Mutations in a minibinder against ESAT-6

A tryptophan on a helix of the target meets a phenylalanine and a lysine of the starting binder. The target is ESAT-6, a type VII secretion system protein from Micrococcaceae, and the binder is an 83-residue minibinder that engages it mainly through two helices. All structures and binding outcomes here are computed predictions, not laboratory measurements.

Target sequence: MTDAPKINATMADLDAAAHAGPFRQALTGGKRITFPDPGEMEWTKAEEFLNDLIKASTQEMVKKWLSEEDFKKLMDAKLNLYQINELGRRIMAHYEAIFGPQEKGTGSTGS

Starting binder: SELERIKAHNRRVMREVERNVRETQRLFRLAKRLMGELERAEAEGDDERAARVLAQLIEAIRRSHRSFRRATVLKIFFVRPVN

Co-folded model of the target and the binder:
């Protein structure tokens, strides 16, 4: 009976690390869209998405990020700049709230 | 002018996006190395090293998710030119 008490992490810990969950936005007309958590992308898709992020247009990026159905709903809503900025702020806040407990190299570790 | 203000804003947004993309790429590379080190430590039965490496791997993944999410969402603030 040697190592079970000393194992500091498991595959479940790896799966649970820093999951934020999706962000859901209501639009007019009872429509809803989901912005998936980018951290849940499969690794090879994540690398592709990341490598394209700088040169892709925002519209191209969002199309790859959302489902086809939700992308269409978002485009059909014709949000103005103020509304897009507010949406971005809310999505960012969603992920920042989840990430906030990170202690190593940031936050409450005495910095 | 309005166009110049939009261009300046977009440059700031893209600097932030680029910084987070580079950080995420660095952390992905680190995580890949740590997964290899973990495999080796486990194969050698070196439980102390395996535990240490696993903790480092979990931290690298956590940080990569934060920077990846930031890069993705920051792109939303890029304003398409009207031309």
């Amino acid at each position: 009976m040697t190592d079970a008490p000393k194992i500091n992490a498991t595959m479940a810990d790896l799966d649970a690390a820093a999951h934020a969950g999706p962000f859901r936005q209501a639009l007019t007309g009872g429509k809803r869209i989901t912005f998936p958590d980018p951290g849940e992308m499969e690794w090879t898709k994540a690398e592709e998405f990341l490598n394209d992020l700088i040169k892709a247009s925002t519209q191209e990026m969002v199309k790859k990020w959302l489902s086809e159905e939700d992308f269409k709903k978002l485009m059909d809503a014709k949000l103005n700049l103020y509304q897009i900025n507010e949406l971005g702020r809310r999505i960012m806040a969603h992920y920042e709230a989840i990430f906030g407990p990170q202690e190593k190299g940031t936050g409450s570790t005495g910095s | 002018s309005e166009l110049e203000r939009i261009k300046a804003h977009n440059r700031r947004v893209m600097r932030e996006v680029e910084r987070n993309v580079r950080e995420t790429q660095r952390l992905f590379r680190l995580a890949k190395r740590l997964m290899g080190e973990l495999e080796r430590a486990e194969a050698e039965g070196d439980d102390e090293r395996a535990a240490r490496v696993l903790a480092q791997l979990i931290e690298a993944i956590r940080r990569s998710h934060r920077s990846f999410r930031r890069a993705t969402v920051l792109k939303i603030f890029f304003v398409r030119p009207v031309n």

Each round mutates the reference, meaning the best design so far, and is compared with it.

What is the binding verdict on p.Arg66Pro, p.Arg70Lys and p.Thr72Asn together?

Result: Very unfavorable, with much weaker predicted binding. In the reference, these second-helix residues reach the target's Phe99 (from Arg66), Glu96 (a salt bridge from Arg70) and Pro38, Phe49 and Trp65 (from Thr72). The variant cannot be placed reliably. Proline may disrupt the helix, and asparagine may be too polar for its surroundings, but neither is tested alone.

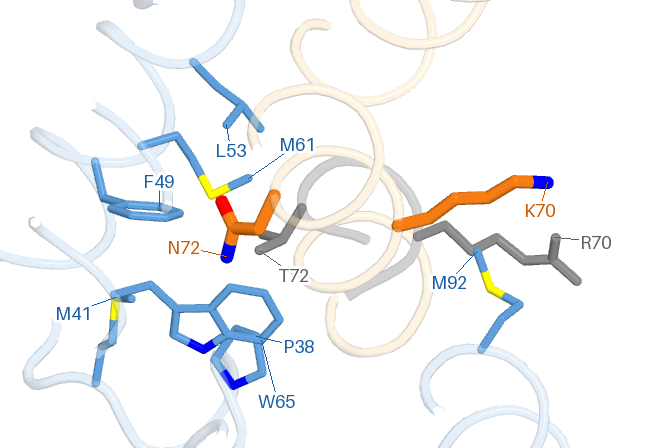
Mutations p.Arg70Lys and p.Thr72Asn, overlaid on the earlier pose near target Phe49, Trp65 and Met92, with old side chains gray, new ones orange and target residues blue. Throughout, dashed lines are the polar contacts of just the one model drawn; only those that persist from model to model count as bonds in the text.

What does p.Phe77His do to affinity for the target?

Result: It reduces predicted affinity. Late in the second helix, phenylalanine lies against the target's Asn85, Gly88 and Arg89. Histidine trades Asn85 for Met92 and hydrogen-bonds to the Arg89 backbone, while binder Val79 leaves target Leu81. The new bond apparently cannot compensate for a smaller, more polar ring.

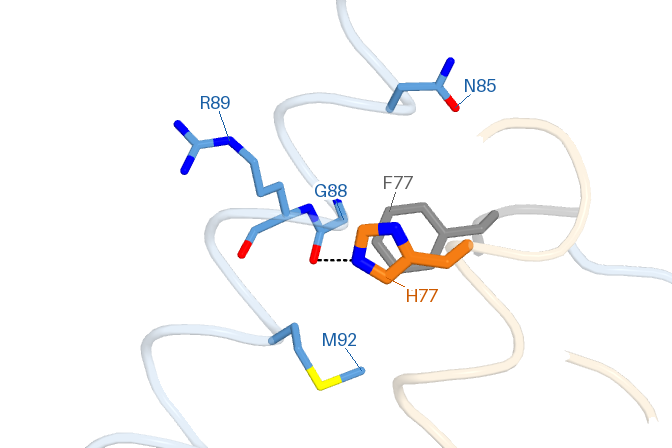
Mutation p.Phe77His beside target Asn85, Gly88, Arg89 and Met92.

Does the p.Lys75Met variant gain or lose affinity relative to the reference?

Result: It is predicted to lose affinity. This second-helix lysine hydrogen-bonds to the backbone of target Leu53, Ile54 and Ala56. Methionine keeps nonpolar contact with Leu53 and Met61 and reaches Val62, but lacks the amino group, whose bonds probably help anchor the helix.

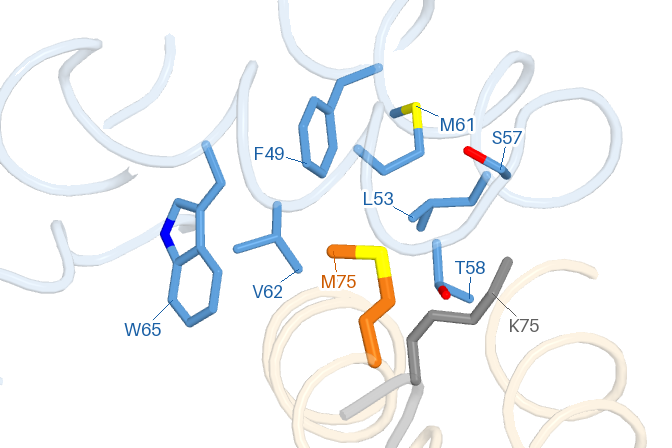
Mutation p.Lys75Met among target Leu53, Thr58, Met61 and Val62.

Is the p.Gln25Arg variant a poorer binder than the reference?

Result: No, it is a better predicted binder and becomes the reference. Both side chains, on the first helix, touch target Leu50 and hydrogen-bond to Asn51. Elsewhere, binder Phe68 gains target Leu53, and binder Lys75 loses its bond to target Ile54. These small shifts do not clearly explain the improvement.

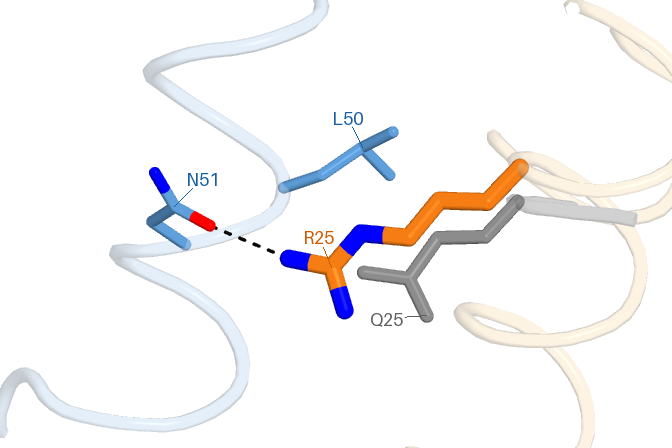
Mutation p.Gln25Arg beside target Leu50 and Asn51.

Is p.Glu18Trp a gain-of-affinity mutation?

Result: No, predicted affinity is essentially unchanged. Glutamate on the first helix rests against target Ile54, and the much larger tryptophan finds no additional partner.

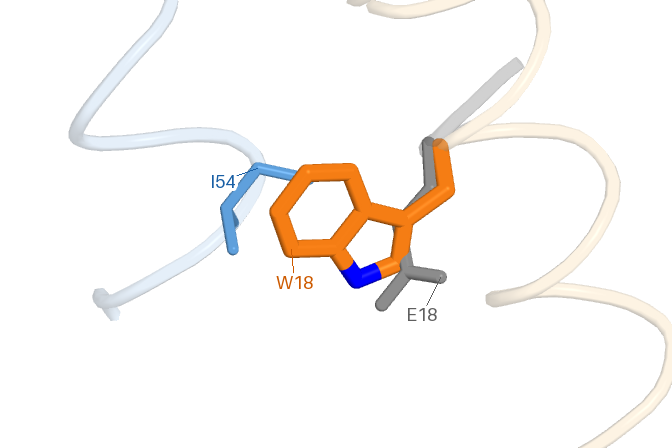
Mutation p.Glu18Trp beside target Ile54.

With p.Glu18Arg and p.Lys32Gly, would the binder hold the target more firmly?

Result: No, about as firmly as before in the prediction. Arginine keeps the contact with target Ile54 despite the reversed charge. Farther along the first helix, glycine only grazes target Trp43, which lysine lay against. Neither original side chain seems essential.

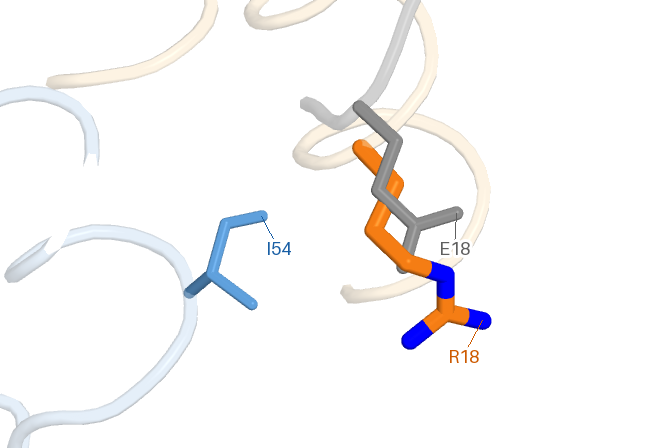
Mutation p.Glu18Arg beside target Ile54.

What is the verdict on p.Lys75Asp with p.Phe78Leu?

Result: Unfavorable, with weaker predicted binding. Aspartate still touches target Leu53, but loses lysine's backbone hydrogen bonds and its contacts with Thr58 and Met61. Nearby, leucine meets target Asn85, whereas phenylalanine only skimmed Thr58. Blame cannot be assigned cleanly, although the loss of Lys75's bonds echoes the methionine result.

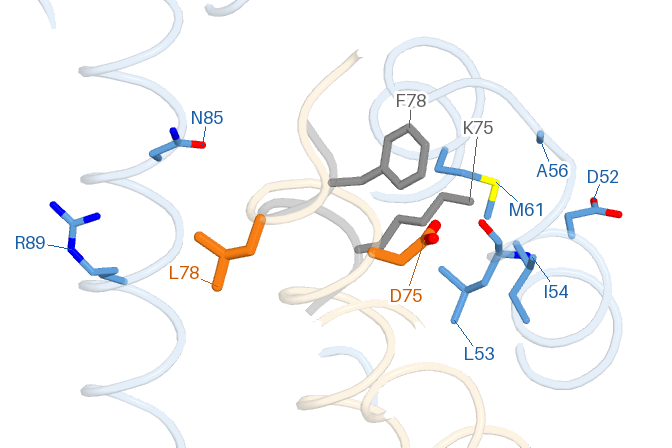
Mutations p.Lys75Asp and p.Phe78Leu near target Leu53, Ala56, Met61 and Asn85.

How do p.Lys32Ala and p.Ala51Glu affect affinity?

Result: They leave predicted affinity about where it was. Alanine at binder position 32 gives up target Trp43. On the second helix, Ala51 has no lasting partner, and glutamate merely brushes target Lys6. Lys32 again looks dispensable.

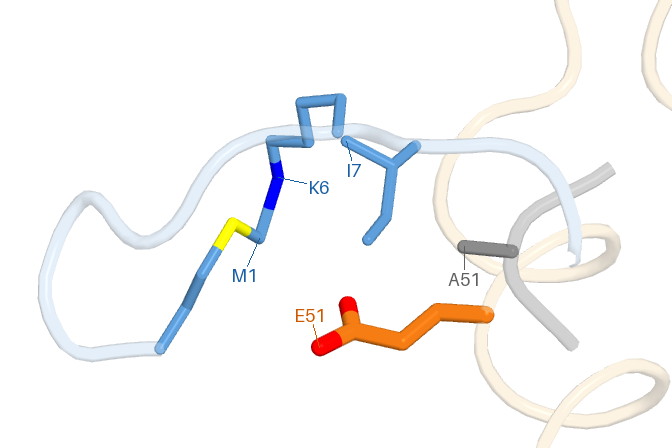
Mutation p.Ala51Glu near target Met1, Lys6 and Ile7.

Does the p.Glu18Phe variant gain or lose affinity?

Result: Neither, according to the prediction. Phenylalanine touches only target Ile54, as glutamate does. With acidic, basic and aromatic residues faring alike, this position probably lies at the tolerant rim of the interface.

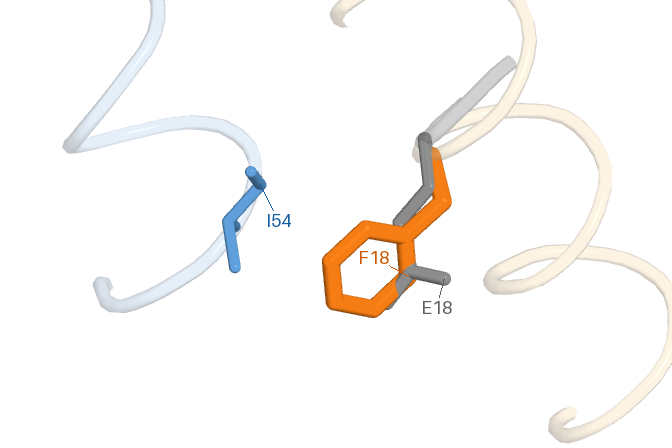
Mutation p.Glu18Phe beside target Ile54.

Is a variant carrying p.Arg66Phe, p.Arg70Ile and p.Val79Thr a poorer binder?

Result: Yes, it is predicted to be far poorer, and it has no dependable pose. In the current reference, Arg70 touches target Met92, forms a salt bridge with Glu96 and hydrogen-bonds to Gln102. Arg66 has no stable partner, and Val79, in the terminal loop, meets target Leu81. Isoleucine cannot make Arg70's polar bonds, which is a plausible cause but not an isolated one.

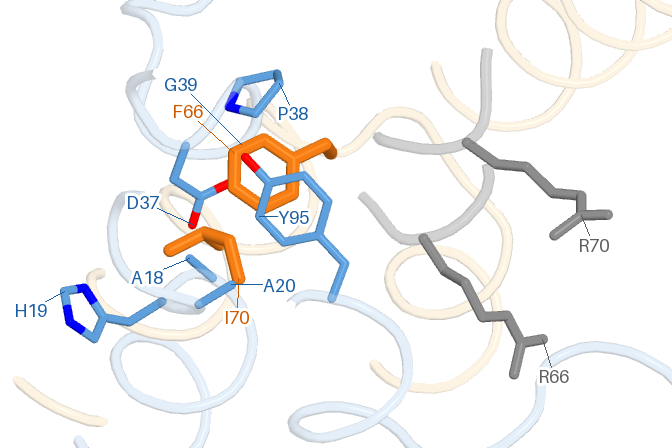
Mutations p.Arg70Ile and p.Arg66Phe, overlaid on the earlier pose near target Ala18, Asp37, Pro38 and Tyr95.

Do p.Glu42Gln and p.Phe68Met together bring a gain of affinity?

Result: Yes, predicted affinity improves, and both are carried forward. Position 42, on the first helix, makes no persistent target contact before or after. On the second helix, methionine keeps phenylalanine's contacts with target Pro38, Ala46, Phe49 and Leu50, drops Met41 and Leu53, and adds Gly39. A flexible chain might settle more easily here, or removing a negative charge might help; the pair does not separate these possibilities.

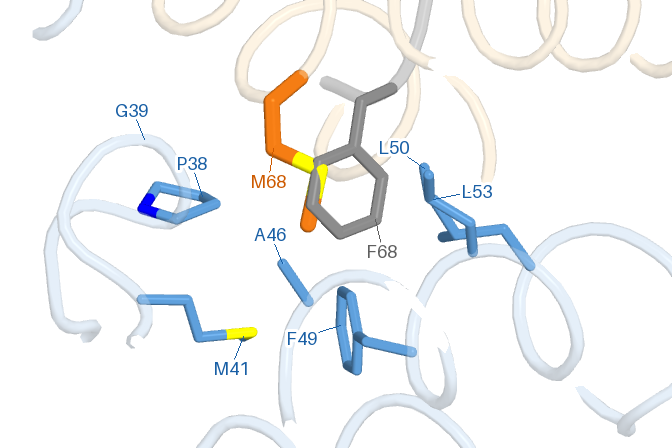
Mutation p.Phe68Met among target Pro38, Gly39, Ala46, Phe49 and Leu50.

Would p.Glu18Ala, p.His65Arg and p.Thr72Ile give the binder a firmer hold?

Result: Yes, the modelled hold is firmer, and this variant becomes the reference. Alanine keeps only a faint contact with target Ile54. On the second helix, histidine bonds to the backbone of target Gly39, while the longer arginine also bonds to those of Leu14, Asp15 and Ala17. Isoleucine retains threonine's contacts with target Pro38, Phe49 and Trp65 and adds Leu53, a chemically sensible fit to nonpolar neighbors.

The pose also shifts, bringing binder Leu57 and Ile61 against target Leu14. Given the tolerance at position 18, the other two mutations are the likelier contributors, though neither is tested alone.

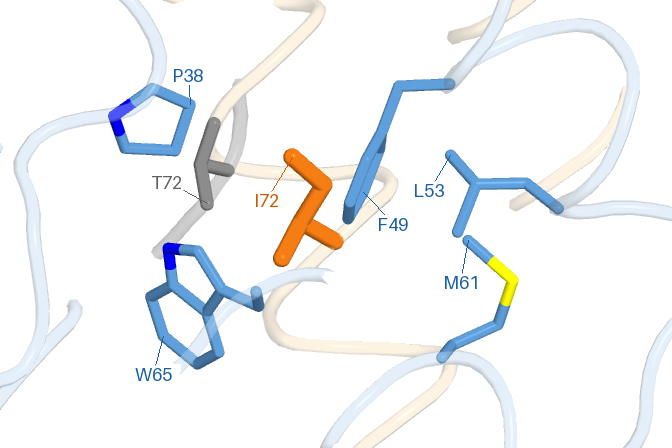
Mutation p.Thr72Ile among target Pro38, Phe49, Leu53 and Trp65.

What is the binding verdict on p.Arg80Lys?

Result: Indifferent, with no real predicted change. Either long, basic side chain in the terminal loop rests against target Leu81. Binder Leu54 loses contact with target Ala9 at no evident cost.

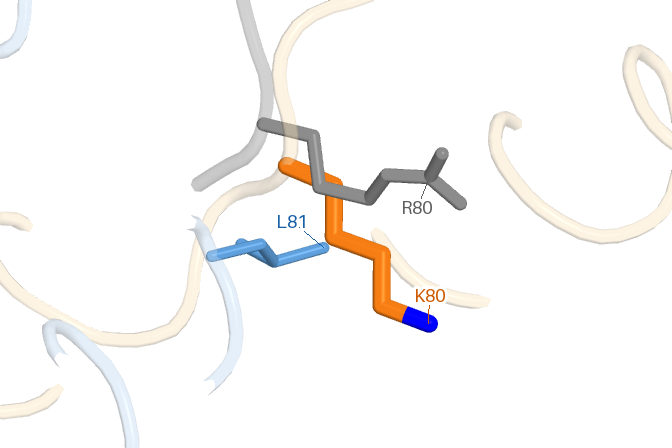
Mutation p.Arg80Lys beside target Leu81.

What do p.Leu57Phe, p.Arg69Ser and p.Ile72Leu do to affinity?

Result: They sharply reduce predicted affinity. All lie on the second helix. Arg69 forms a salt bridge with target Asp37, bonds to the Ala18 backbone and lies against Pro38 and Tyr95; serine keeps only Tyr95. Phenylalanine at 57 meets target Trp43 instead of Leu14, while leucine at 72 keeps isoleucine's partners. The loss of Arg69's polar bonds is a likely cause, although the displacement from Leu14 may also count.

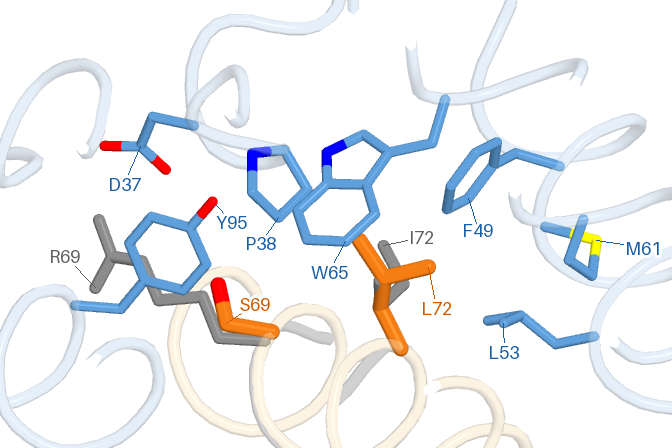
Mutations p.Arg69Ser and p.Ile72Leu near target Asp37, Pro38, Phe49, Trp65 and Tyr95.

Does a variant with p.Ala31Ile, p.Arg69Gly and p.Arg80Lys gain or lose affinity?

Result: It loses a great deal of predicted affinity. Glycine forfeits Arg69's polar bonds, scarcely reaches target Pro38 and Tyr95, and may loosen the helix. On the first helix, isoleucine loses alanine's contact with target Trp43. Lysine keeps target Leu81 and makes little difference when tried alone. Position 31 may contribute, but suspicion again falls on the removal of Arg69.

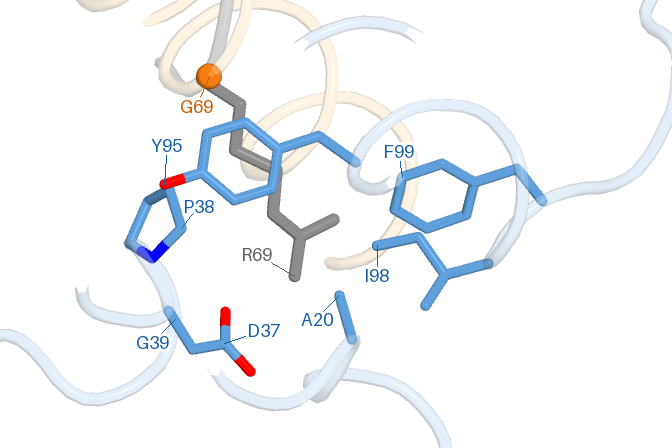
Mutation p.Arg69Gly near target Asp37, Pro38 and Tyr95.

Do p.Val17Ala, p.Ala18Val and p.Arg22Lys make a poorer binder?

Result: No, the predicted binder is about equivalent. On the first helix, position 17 loses a marginal contact with target Leu53, valine at 18 sits more fully against target Ile54, and position 22 stays without a steady partner. This stretch appears to accept modest changes in size.

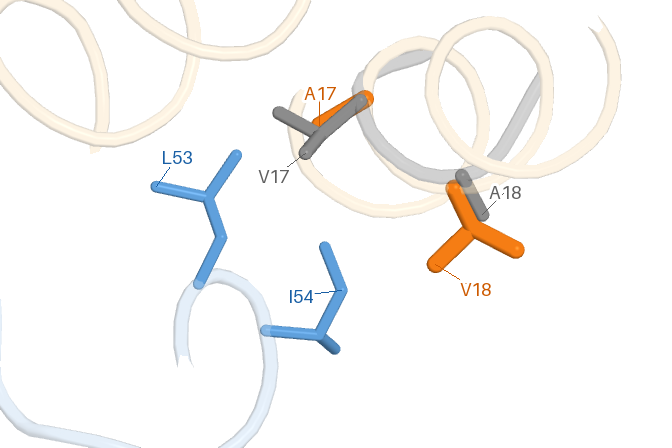
Mutations p.Val17Ala and p.Ala18Val beside target Leu53 and Ile54.

Is p.Arg62His a gain-of-affinity mutation?

Result: No, it greatly reduces predicted affinity. This second-helix arginine runs past target Ala17 and Ala18 to touch Phe99 and form a salt bridge with Glu103. Histidine keeps the alanines and bonds to the Ala18 backbone, but loses both more distant partners. Binder Ile61 and Arg65 also lose their contacts with target Leu14. Arginine's reach and charge seem to secure this whole region.

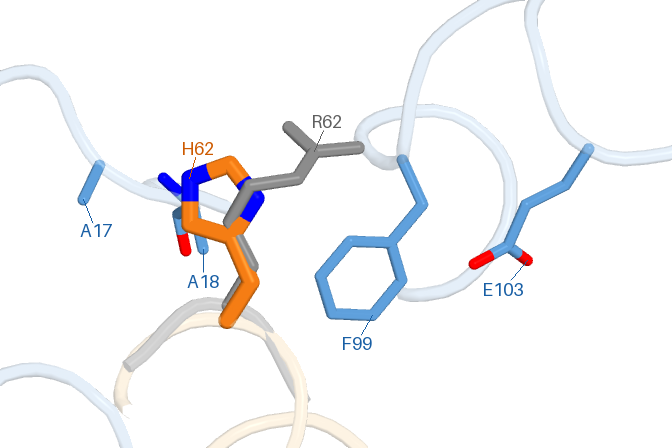
Mutation p.Arg62His among target Ala17, Ala18, Phe99 and Glu103.

Would the binder hold on more firmly with p.Gln42Glu and p.Met68Phe?

Result: No, the computed hold is about the same. Position 42 just grazes target Asn8 either way. Phenylalanine adds target Met41 and Phe49 to methionine's Pro38, Ala46 and Leu50. These mutations undo an earlier improvement without clear cost, so that pair's benefit may depend on the surrounding sequence and pose, both since changed.

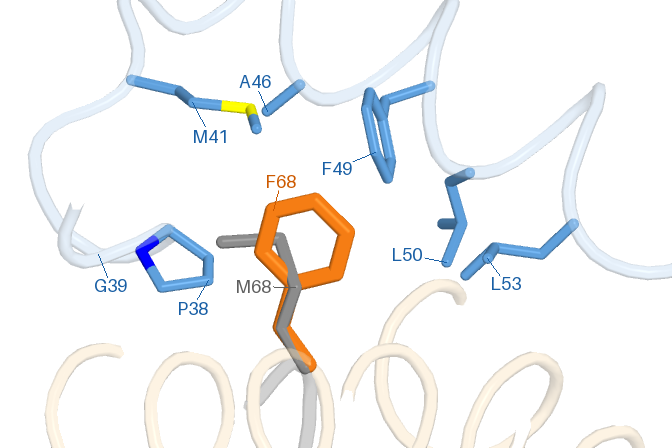
Mutation p.Met68Phe among target Pro38, Met41, Ala46, Phe49 and Leu50.

What is the verdict on p.Arg65Gln, p.Arg66Lys and p.Met68Asp?

Result: Unfavorable, with weaker predicted binding. Glutamine touches target Ala18 and Gly39 but makes none of Arg65's backbone hydrogen bonds. Lysine at 66 keeps target Phe99 and exchanges a salt bridge with Glu96 for one with Glu103. Aspartate hardly reaches target Pro38 and Leu50, and places a charge beside a nonpolar patch. Any of these could contribute.

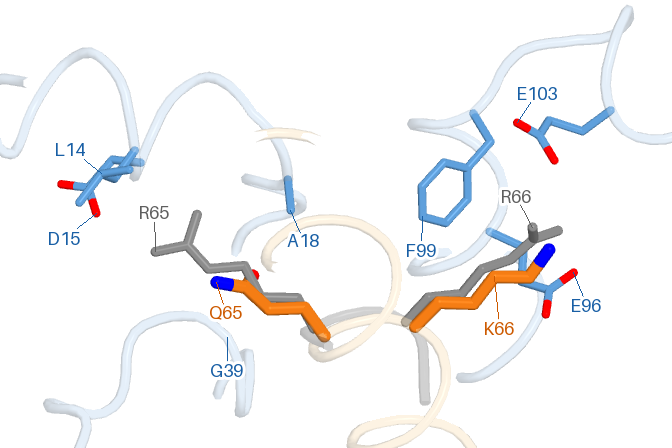
Mutations p.Arg65Gln and p.Arg66Lys near target Leu14, Asp15, Gly39, Glu96 and Glu103.

The best design overall comes from round 12 and carries p.Glu18Ala, p.Gln25Arg, p.Glu42Gln, p.His65Arg, p.Phe68Met and p.Thr72Ile. It is predicted to bind far better than the starting design, with a confidently modelled interface.

Final binder: SELERIKAHNRRVMREVARNVRETRRLFRLAKRLMGELERAQAEGDDERAARVLAQLIEAIRRSRRSMRRAIVLKIFFVRPVN

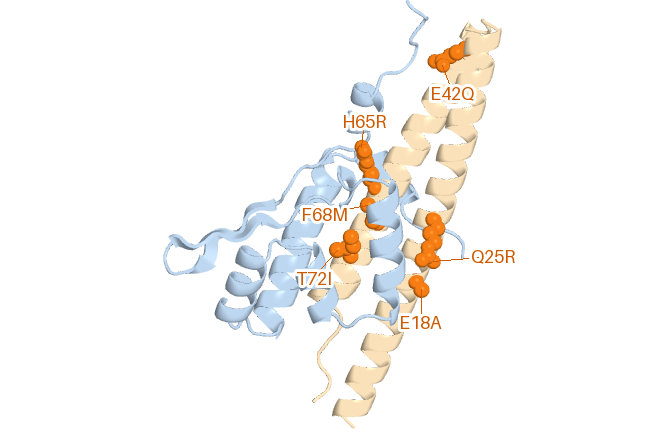
The final complex, with the target pale blue, the binder pale orange and side chains that differ from the start as orange spheres.

Against this target, the predictions favor long, basic side chains along the binder's second helix. Arg62 reaches target Glu103, and Lys75 bonds to the backbone of target Leu53 and Ala56; each is supported by a single mutation. Evidence from combined mutations points to Arg69 for target Asp37, Arg66 and Arg70 near Glu96, and Arg65 for the backbone around Leu14 and Gly39.

They also favor nonpolar residues beside those anchors: methionine or phenylalanine at binder position 68 against target Pro38 and Leu50, isoleucine at 72 against Phe49 and Trp65, and phenylalanine over histidine at 77 by Gly88. On the first helix, arginine is preferred to glutamine at 25, facing target Asn51. Binder Val21 and Phe28 cover target Leu50 but remain untested, while positions 18 and 32 tolerate varied residues and 80 accepts either arginine or lysine.

The changes to avoid, by these predictions, are shortening or neutralizing the basic anchors, putting polar groups into the nonpolar patch, and probably placing proline or glycine in the middle of the second helix.